The target is a BlaI/MecI/CopY family transcriptional regulator from Verrucomicrobium, possibly a single domain of it. The binding site is mostly helical, with one patch near the start of the chain and another along the later helices and their loops.

Target sequence: MKRKLHELSRRERQIMELILVKGSASAAEVEAGIPDAPSYSAIRALLRILEEKGHLKHREEGGRYVYEPIEAPQTASRSALQQVVKTFFGGSLADAVAAFVDDKDGDLSSDELKRLEDIIKKAGKPGSEPRAS

Starting minibinder sequence: DAVVYEADENLRAIIRREGRRVTVVFLRIKEGYLDIVIFTLPSEERIYGLLAIKLFLIGAEKKWGIDKKKIRKLGKKIFKEIRKEEKEIEEEEQ

Structure prediction before any mutation:
Amino acid sequence: MKRKLHELSRRERQIMELILVKGSASAAEVEAGIPDAPSYSAIRALLRILEEKGHLKHREEGGRYVYEPIEAPQTASRSALQQVVKTFFGGSLADAVAAFVDDKDGDLSSDELKRLEDIIKKAGKPGSEPRAS
Amino acid sequence: DAVVYEADENLRAIIRREGRRVTVVFLRIKEGYLDIVIFTLPSEERIYGLLAIKLFLIGAEKKWGIDKKKIRKLGKKIFKEIRKEEKEIEEEEQ
């Protein structure tokens, strides 16, 4: 039982990877894109399972189903940041900032670091507005 | 266009470019199950997305125990793909 569940998850991964790389795919395109593909009927069953699990949705196109990821990319990057802080840092922005400061890989540019510094300063100052004049 | 980089057997990143939009998809295998995390980098306010990806990599190392060297290597590949335009400009100047 545990082996059957793990094998199904492996096939689910293969299908998800292919669809995420291509953007969308029909069952025929999935079958063609996996080198050791299971049967067409097995692929259709796996696509239904992934849809039931909430990872895929489908649309009809010329009398066939085309599957695409249901997890929409987050268009508002602030939501993605909040989710990462929640997932890995217990919702603690302070812990996330501490981890970021301790990491010295230099993946962010000087300009990006400066923007982050400005954002943090604004977030730490309640309600201040510049004076007119 | 899509490229795939692997940190280890349990974590991959897919970087997909659609015009000016870059999408980074992390695929994690945990005990035979697949976790998917998606980040989109629009042309505006990219800084939040970049920070989110960076914090994800830090969190993956510390909470999931992925080797520090492998996470660092994956991060460098991801950020290099995000900034591919700078590399193409350099090649044009030769």

Every structure and binding outcome here is computed; none has been measured. Each trial mutates the binder and is compared with the parent, the best design so far.

Is threonine in place of Pro42, with histidine in place of Gly75, a gain or a loss for predicted binding? Seemingly neither, so the parent stays. His75 hydrogen-bonds to the target's Asp107, which glycine only grazed, while Thr42 gives up a faint contact with target Ser77. The binder's Lys54 stops packing against Asp107, so gains and losses may cancel.

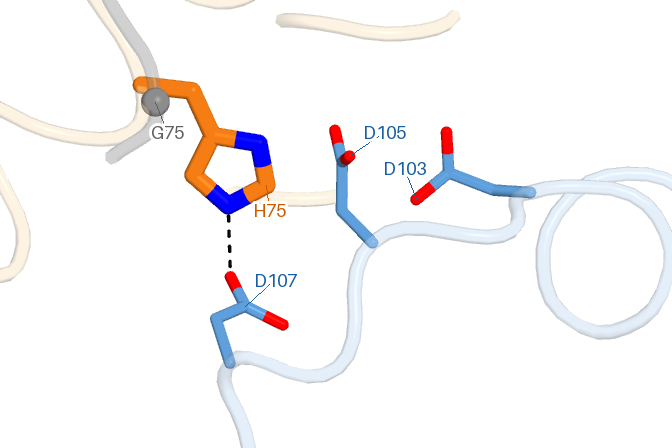
Histidine in place of Gly75 near target Asp103, Asp105 and Asp107, with the old residue gray, the new orange and the target blue. Each close-up shows one of several predicted models, with close polar atoms joined by dashes; the description keeps to bonds found in a majority of the models.

Is threonine in place of Val25, with glycine in place of Ala52, likely to make the binder stickier? Yes, it is predicted to be stickier, and both mutations carry forward. Thr25 keeps valine's contact with target Leu20. Ala52, in the binder's first helix, rested against target Ala80 and Leu81, whereas glycine only brushes Leu81 and Val84. Removing the methyl group may let the helix settle differently: the binder's Tyr48 now reaches Leu81, and its Arg46 forms a salt bridge with target Glu112.

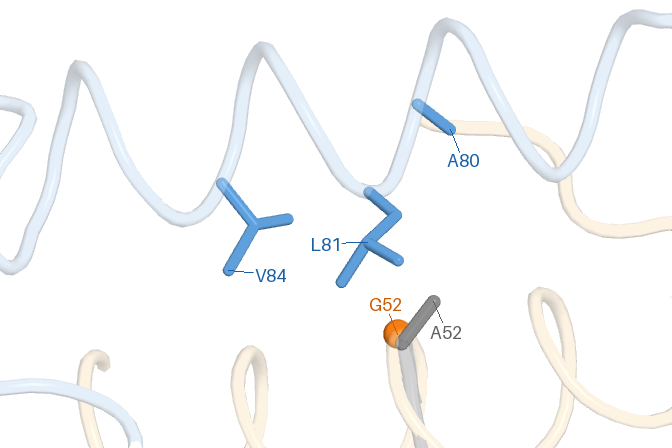
Glycine in place of Ala52, with target Ala80, Leu81 and Val84.

Could leucine in place of Pro42, with phenylalanine in place of Leu74, boost affinity? Yes, the prediction improves, and this becomes the parent. Neither position, one in a loop and one in the second helix, holds a lasting contact with the target before or after. The binder's Glu45 newly meets target Gln74 and its Lys54 meets target Leu108, but the contacts leave the cause unclear.

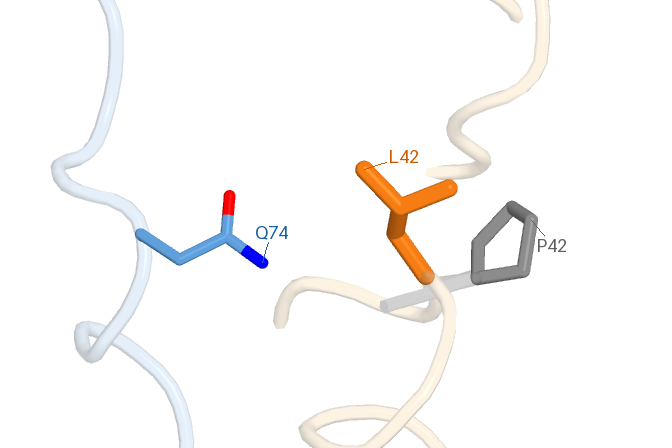
Leucine in place of Pro42, with target Gln74.

Good or bad for predicted binding: arginine in place of Leu27, with isoleucine in place of Arg46? Bad, by a wide margin. From the third strand, Leu27 lay against target Arg13, Met16, Glu17 and Leu20. Arginine pairs with Glu17 and still reaches Leu20, but loses the other two. Ile46 forfeits the salt bridge to target Glu112. The new charge pair apparently cannot repay those losses.

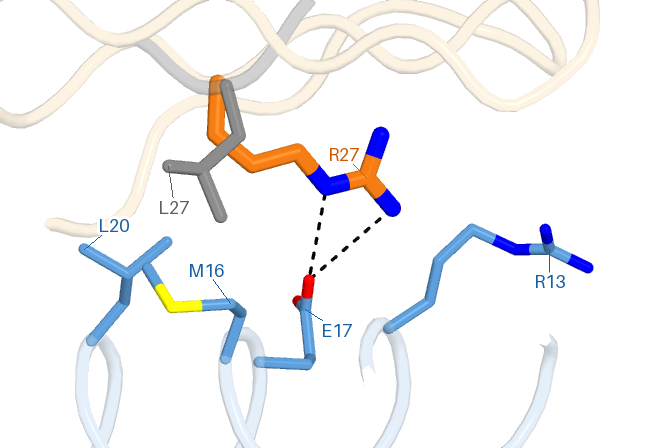
Arginine in place of Leu27, with target Arg13, Met16, Glu17 and Leu20.

Would you call valine in place of Leu42, with aspartate in place of Tyr48, a gain or a loss? A large predicted loss. Tyr48, in the first helix, spanned target Ser77, Arg78, Leu81 and Ile119. Aspartate reaches only Ser77 and Leu81, and sets a charge beside that leucine. Since Val42 merely skims target Gln74, losing the aromatic ring is the likelier cause.

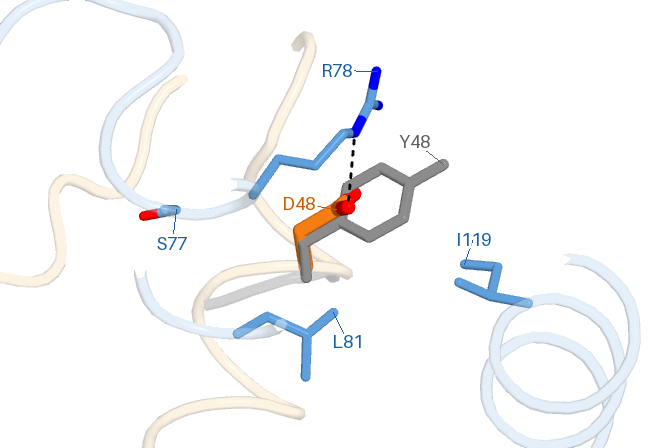
Aspartate in place of Tyr48, with target Ser77, Arg78, Leu81 and Ile119.

Is tyrosine in place of both Leu34 and Ile38 likely to tighten the grip? No, the predicted grip is far weaker. Both sit in the fourth strand. Leu34 lay against target Glu12 and Arg13; tyrosine instead meets Arg3, Leu5 and Leu20. Tyr38 rests on target Ala72 and Pro73, where isoleucine made only slight contact. The binder's Val4 and Glu9 also lose hold of the target, suggesting that the larger rings displace the sheet.

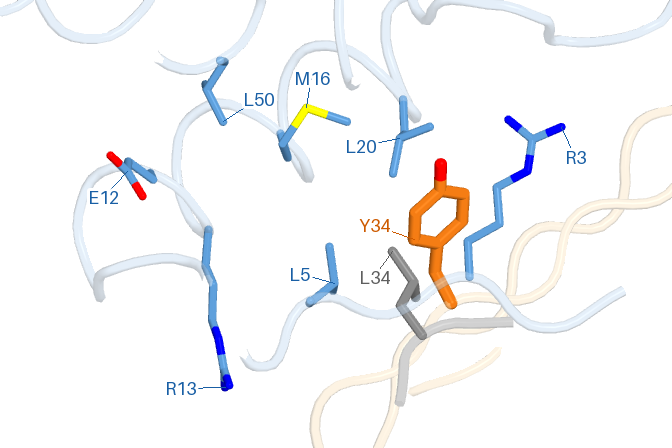
Tyrosine in place of Leu34, with target residues including Arg3, Leu5, Glu12 and Arg13.

Could asparagine in place of Ile29, with aspartate in place of Leu55, strengthen binding? No, it fares far worse, and the prediction finds no reliable placement for the binder. Ile29, in the third strand, contacted target Ser9, Arg10 and Arg13. Leu55, in the first helix, nestled against target Phe89 and Ala96. Burying a charge there would probably be costly, though either mutation could contribute.

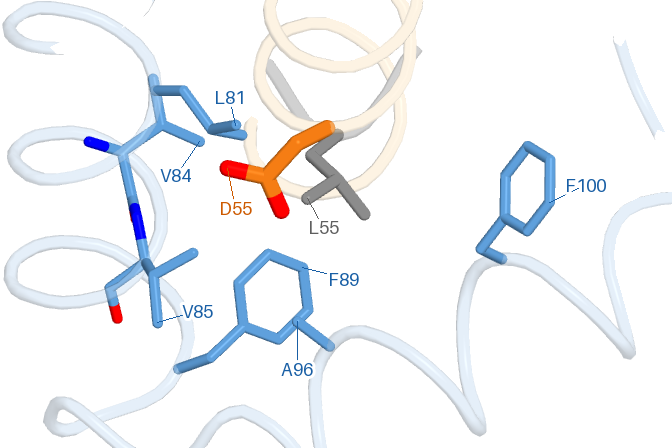
Aspartate in place of Leu55, overlaid on the parent's pose, with target residues including Phe89, Ala96 and Phe100.

Good or bad: leucine in place of Ile47, alanine in place of Gly52 and valine in place of Ile89? Bad for predicted binding. Leu47 keeps isoleucine's partners, target Glu112, Arg115, Leu116 and Ile119, and position 89 stays clear of the target. Ala52 presses against target Leu81, while the binder's Tyr48 loses that contact. This fits the idea that glycine leaves useful room, but does not isolate it.

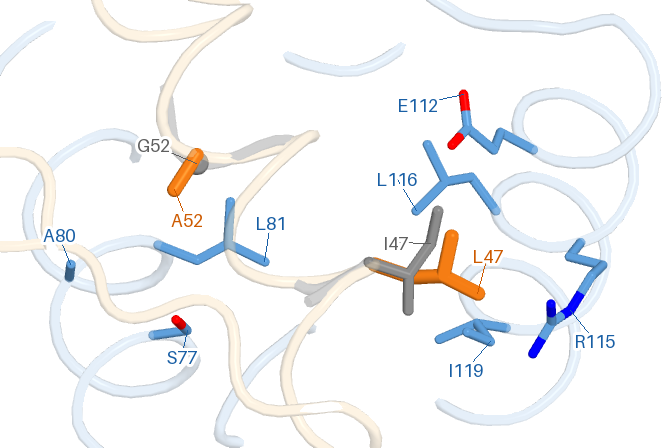
Leucine in place of Ile47 and alanine in place of Gly52, with target residues including Leu81, Glu112 and Leu116.

Do asparagine in place of Asp35, arginine in place of Lys62 and glutamate in place of Trp64 add up to a gain or a loss? A predicted gain, and all three join the parent. Near the end of the first helix, Arg62 reaches target Ala99, where lysine had no lasting partner. Glu64 keeps tryptophan's contact with target Phe88, so that contact apparently needs no ring. Position 35 stays off the interface, although the binder's Gly32 gains a backbone hydrogen bond to target Ser9. The credit cannot be divided.

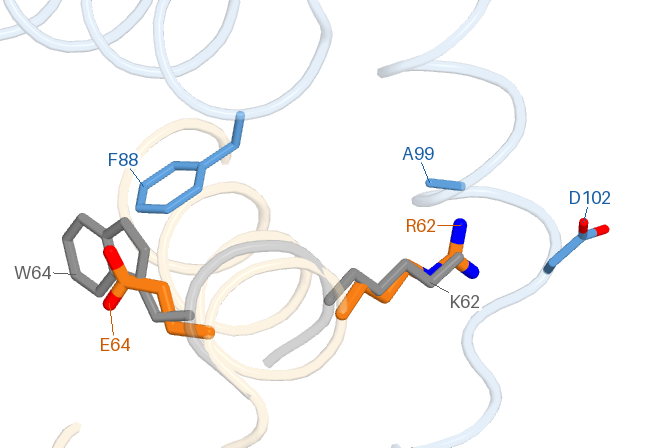
Glutamate in place of Trp64 and arginine in place of Lys62, with target Phe88, Ala99 and Asp102.

Is phenylalanine in place of Leu34, with leucine in place of Ile38, likely to make a stickier binder? No, it is predicted to be less sticky. Phe34 keeps target Glu12 and Arg13 and adds target Ser9, Met16 and Leu50. Leu38 firms up a glancing contact with target Ala72. The contacts do not explain the decline: touching more of the target need not mean fitting it better.

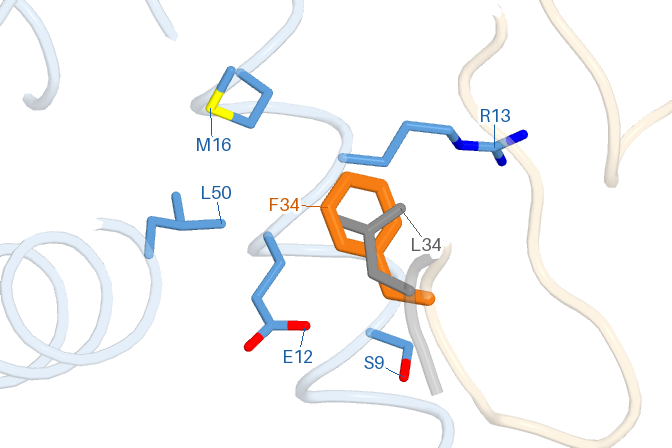
Phenylalanine in place of Leu34, with target Ser9, Glu12, Arg13, Met16 and Leu50.

Could glycine in place of Leu34, with arginine in place of Glu45, raise affinity? No, predicted affinity falls sharply. Glu45, at the start of the first helix, lay against target Gln74 and Thr75, hydrogen-bonded to the backbone of Ser77 and Arg78, and paired with Arg78's charge. Arginine only grazes Ser77 and Arg78, probably repelled by the latter. Gly34 trades leucine's side-chain contacts for a backbone hydrogen bond to target Leu8.

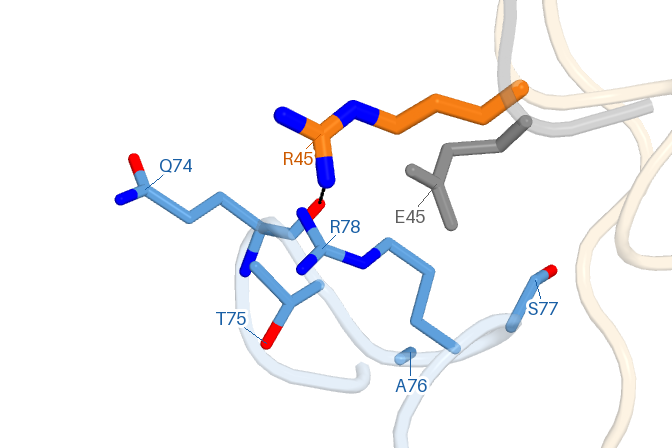
Arginine in place of Glu45, with target Gln74 through Arg78.

Good or bad for binding: phenylalanine in place of Ile36, with histidine in place of Phe79? Very bad, as modelled. Phe36, in the fourth strand, keeps target Met16 and His55, but the binder's Thr25 loses target Leu20, perhaps because the ring shifts the sheet. In the second helix, the more polar His79 keeps target Asp107 but lets go of hydrophobic Leu108.

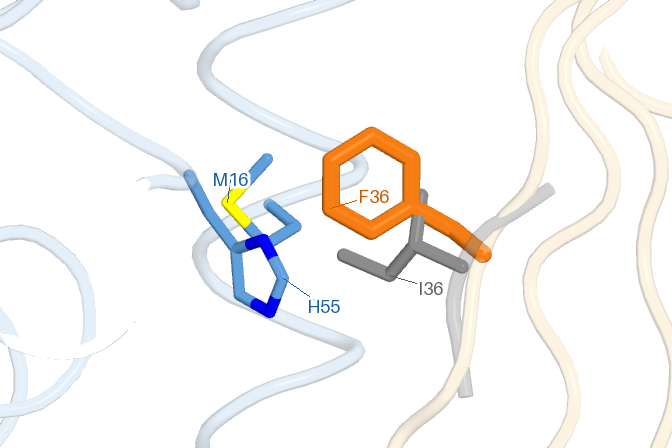
Phenylalanine in place of Ile36, with target Met16 and His55.

Is tyrosine in place of Leu11, with proline in place of Phe56, a gain or a loss? A large predicted loss, with no dependable bound arrangement. Leu11, in the second strand, only skimmed target Arg13, whereas Phe56 lay against target Val84 and Phe88. Proline removes that aromatic surface and cannot donate a helical hydrogen bond, making it the stronger suspect.

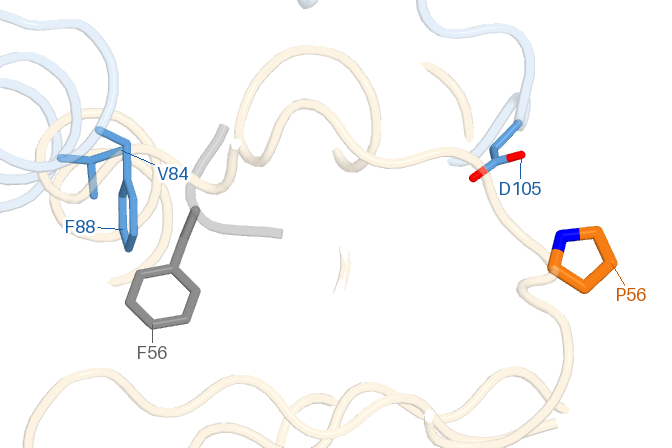
Proline in place of Phe56, overlaid on the parent's pose, with target Val84, Phe88 and Asp105.

Is tyrosine in place of Arg21, with leucine in place of Lys54, likely to make the binder hold tighter? No, the predicted hold is much weaker. From the first helix, Lys54 lay along target Phe100 and formed salt bridges with Asp103, Asp105 and Asp107. Leucine keeps only Phe100, leaving the acidic loop without that countercharge. In the third strand, Tyr21 loses arginine's hydrogen bond to the backbone of target Ala72.

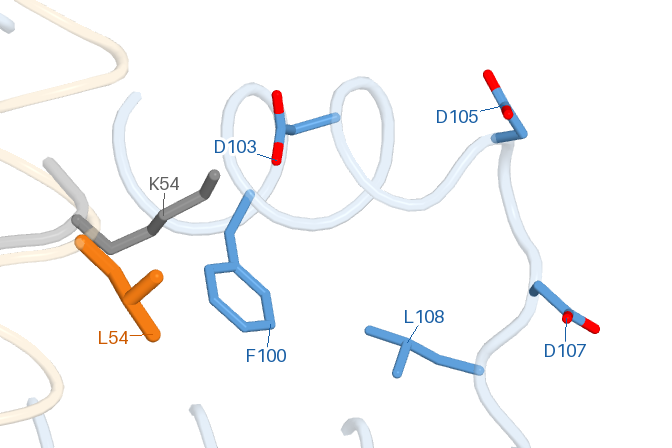
Leucine in place of Lys54, with target Phe100, Asp103, Asp105, Asp107 and Leu108.

Could leucine in place of Thr40, with tyrosine in place of Lys54, boost binding? No, predicted binding drops steeply. Tyr54 contacts target Phe100, Asp103, Gly106 and Leu108, but makes no salt bridges. Leu40 loses the fourth strand's backbone hydrogen bond to target Ser77. Both uncharged replacements for Lys54 fare badly, which suggests its charge matters, although neither appears alone.

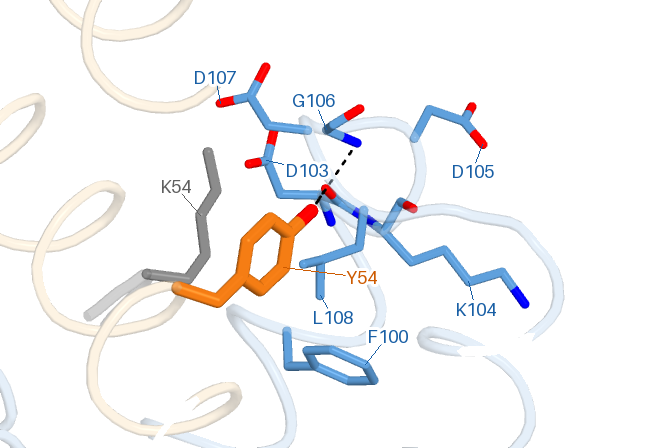
Tyrosine in place of Lys54, with target Phe100 and the stretch from Asp103 to Leu108.

Good or bad: glutamine in place of Glu18, alanine in place of Leu34 and asparagine in place of Phe56? Decidedly bad in the prediction, which cannot place the binder with confidence. Gln18 removes a negative charge near target Glu71, which might be expected to help. But Ala34 shortens the side chain against target Glu12 and Arg13, and Asn56 puts a polar group where the ring met target Val84 and Phe88. Weakening both patches together may be too much.

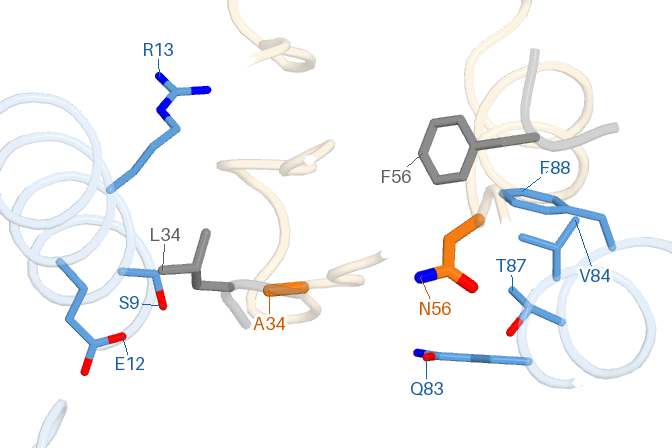
Alanine in place of Leu34 and asparagine in place of Phe56, overlaid on the parent's pose, with target residues including Glu12, Arg13, Val84 and Phe88.

The best design is the parent that carries Thr25, Asn35, Leu42, Gly52, Arg62, Glu64 and Phe74. Its interface is modelled with confidence, and it is predicted to bind far better than the starting design.

Its sequence: DAVVYEADENLRAIIRREGRRVTVTFLRIKEGYLNIVIFTLLSEERIYGLLGIKLFLIGAERKEGIDKKKIRKFGKKIFKEIRKEEKEIEEEEQ

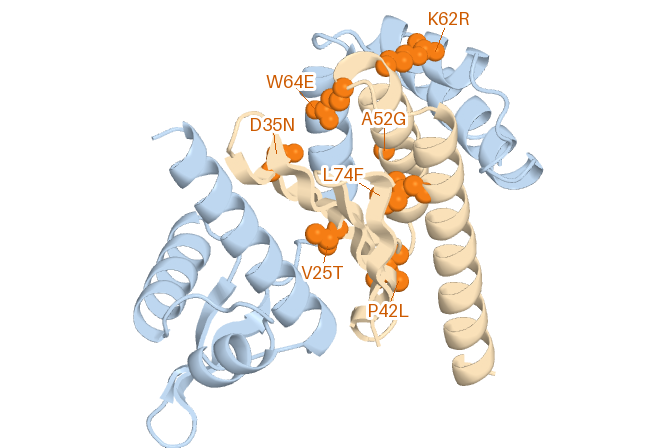
The final complex, with the target pale blue, the binder pale orange and side chains that differ from the start as orange spheres.

Because the mutations come in groups, each position's role is an inference. Along the binder's first helix, the predictions favor a hydrophobic face: Ile47, Tyr48, Leu51, Leu55 and Phe56 against target Leu81, Val84, Phe88, Phe89, Phe100 and Leu116, with glycine at position 52 possibly making room. Around that face they favor complementary charges: Glu45 for target Arg78, Arg46 for target Glu112, and Lys54 for the target's aspartate-rich loop. The binder's Phe79 covers target Leu108 nearby.

On the sheet, they favor medium-sized aliphatic side chains, with Leu27, Ile29, Leu34 and Ile36 covering the region around target Arg13 and Met16, and the backbone bond from Thr40 to target Ser77 preserved. They disfavor aromatic rings at binder positions 34 and 36, very small residues at 34, polar groups or proline at 55 and 56, aspartate at 48, and the loss of established salt bridges, even in exchange for new contacts.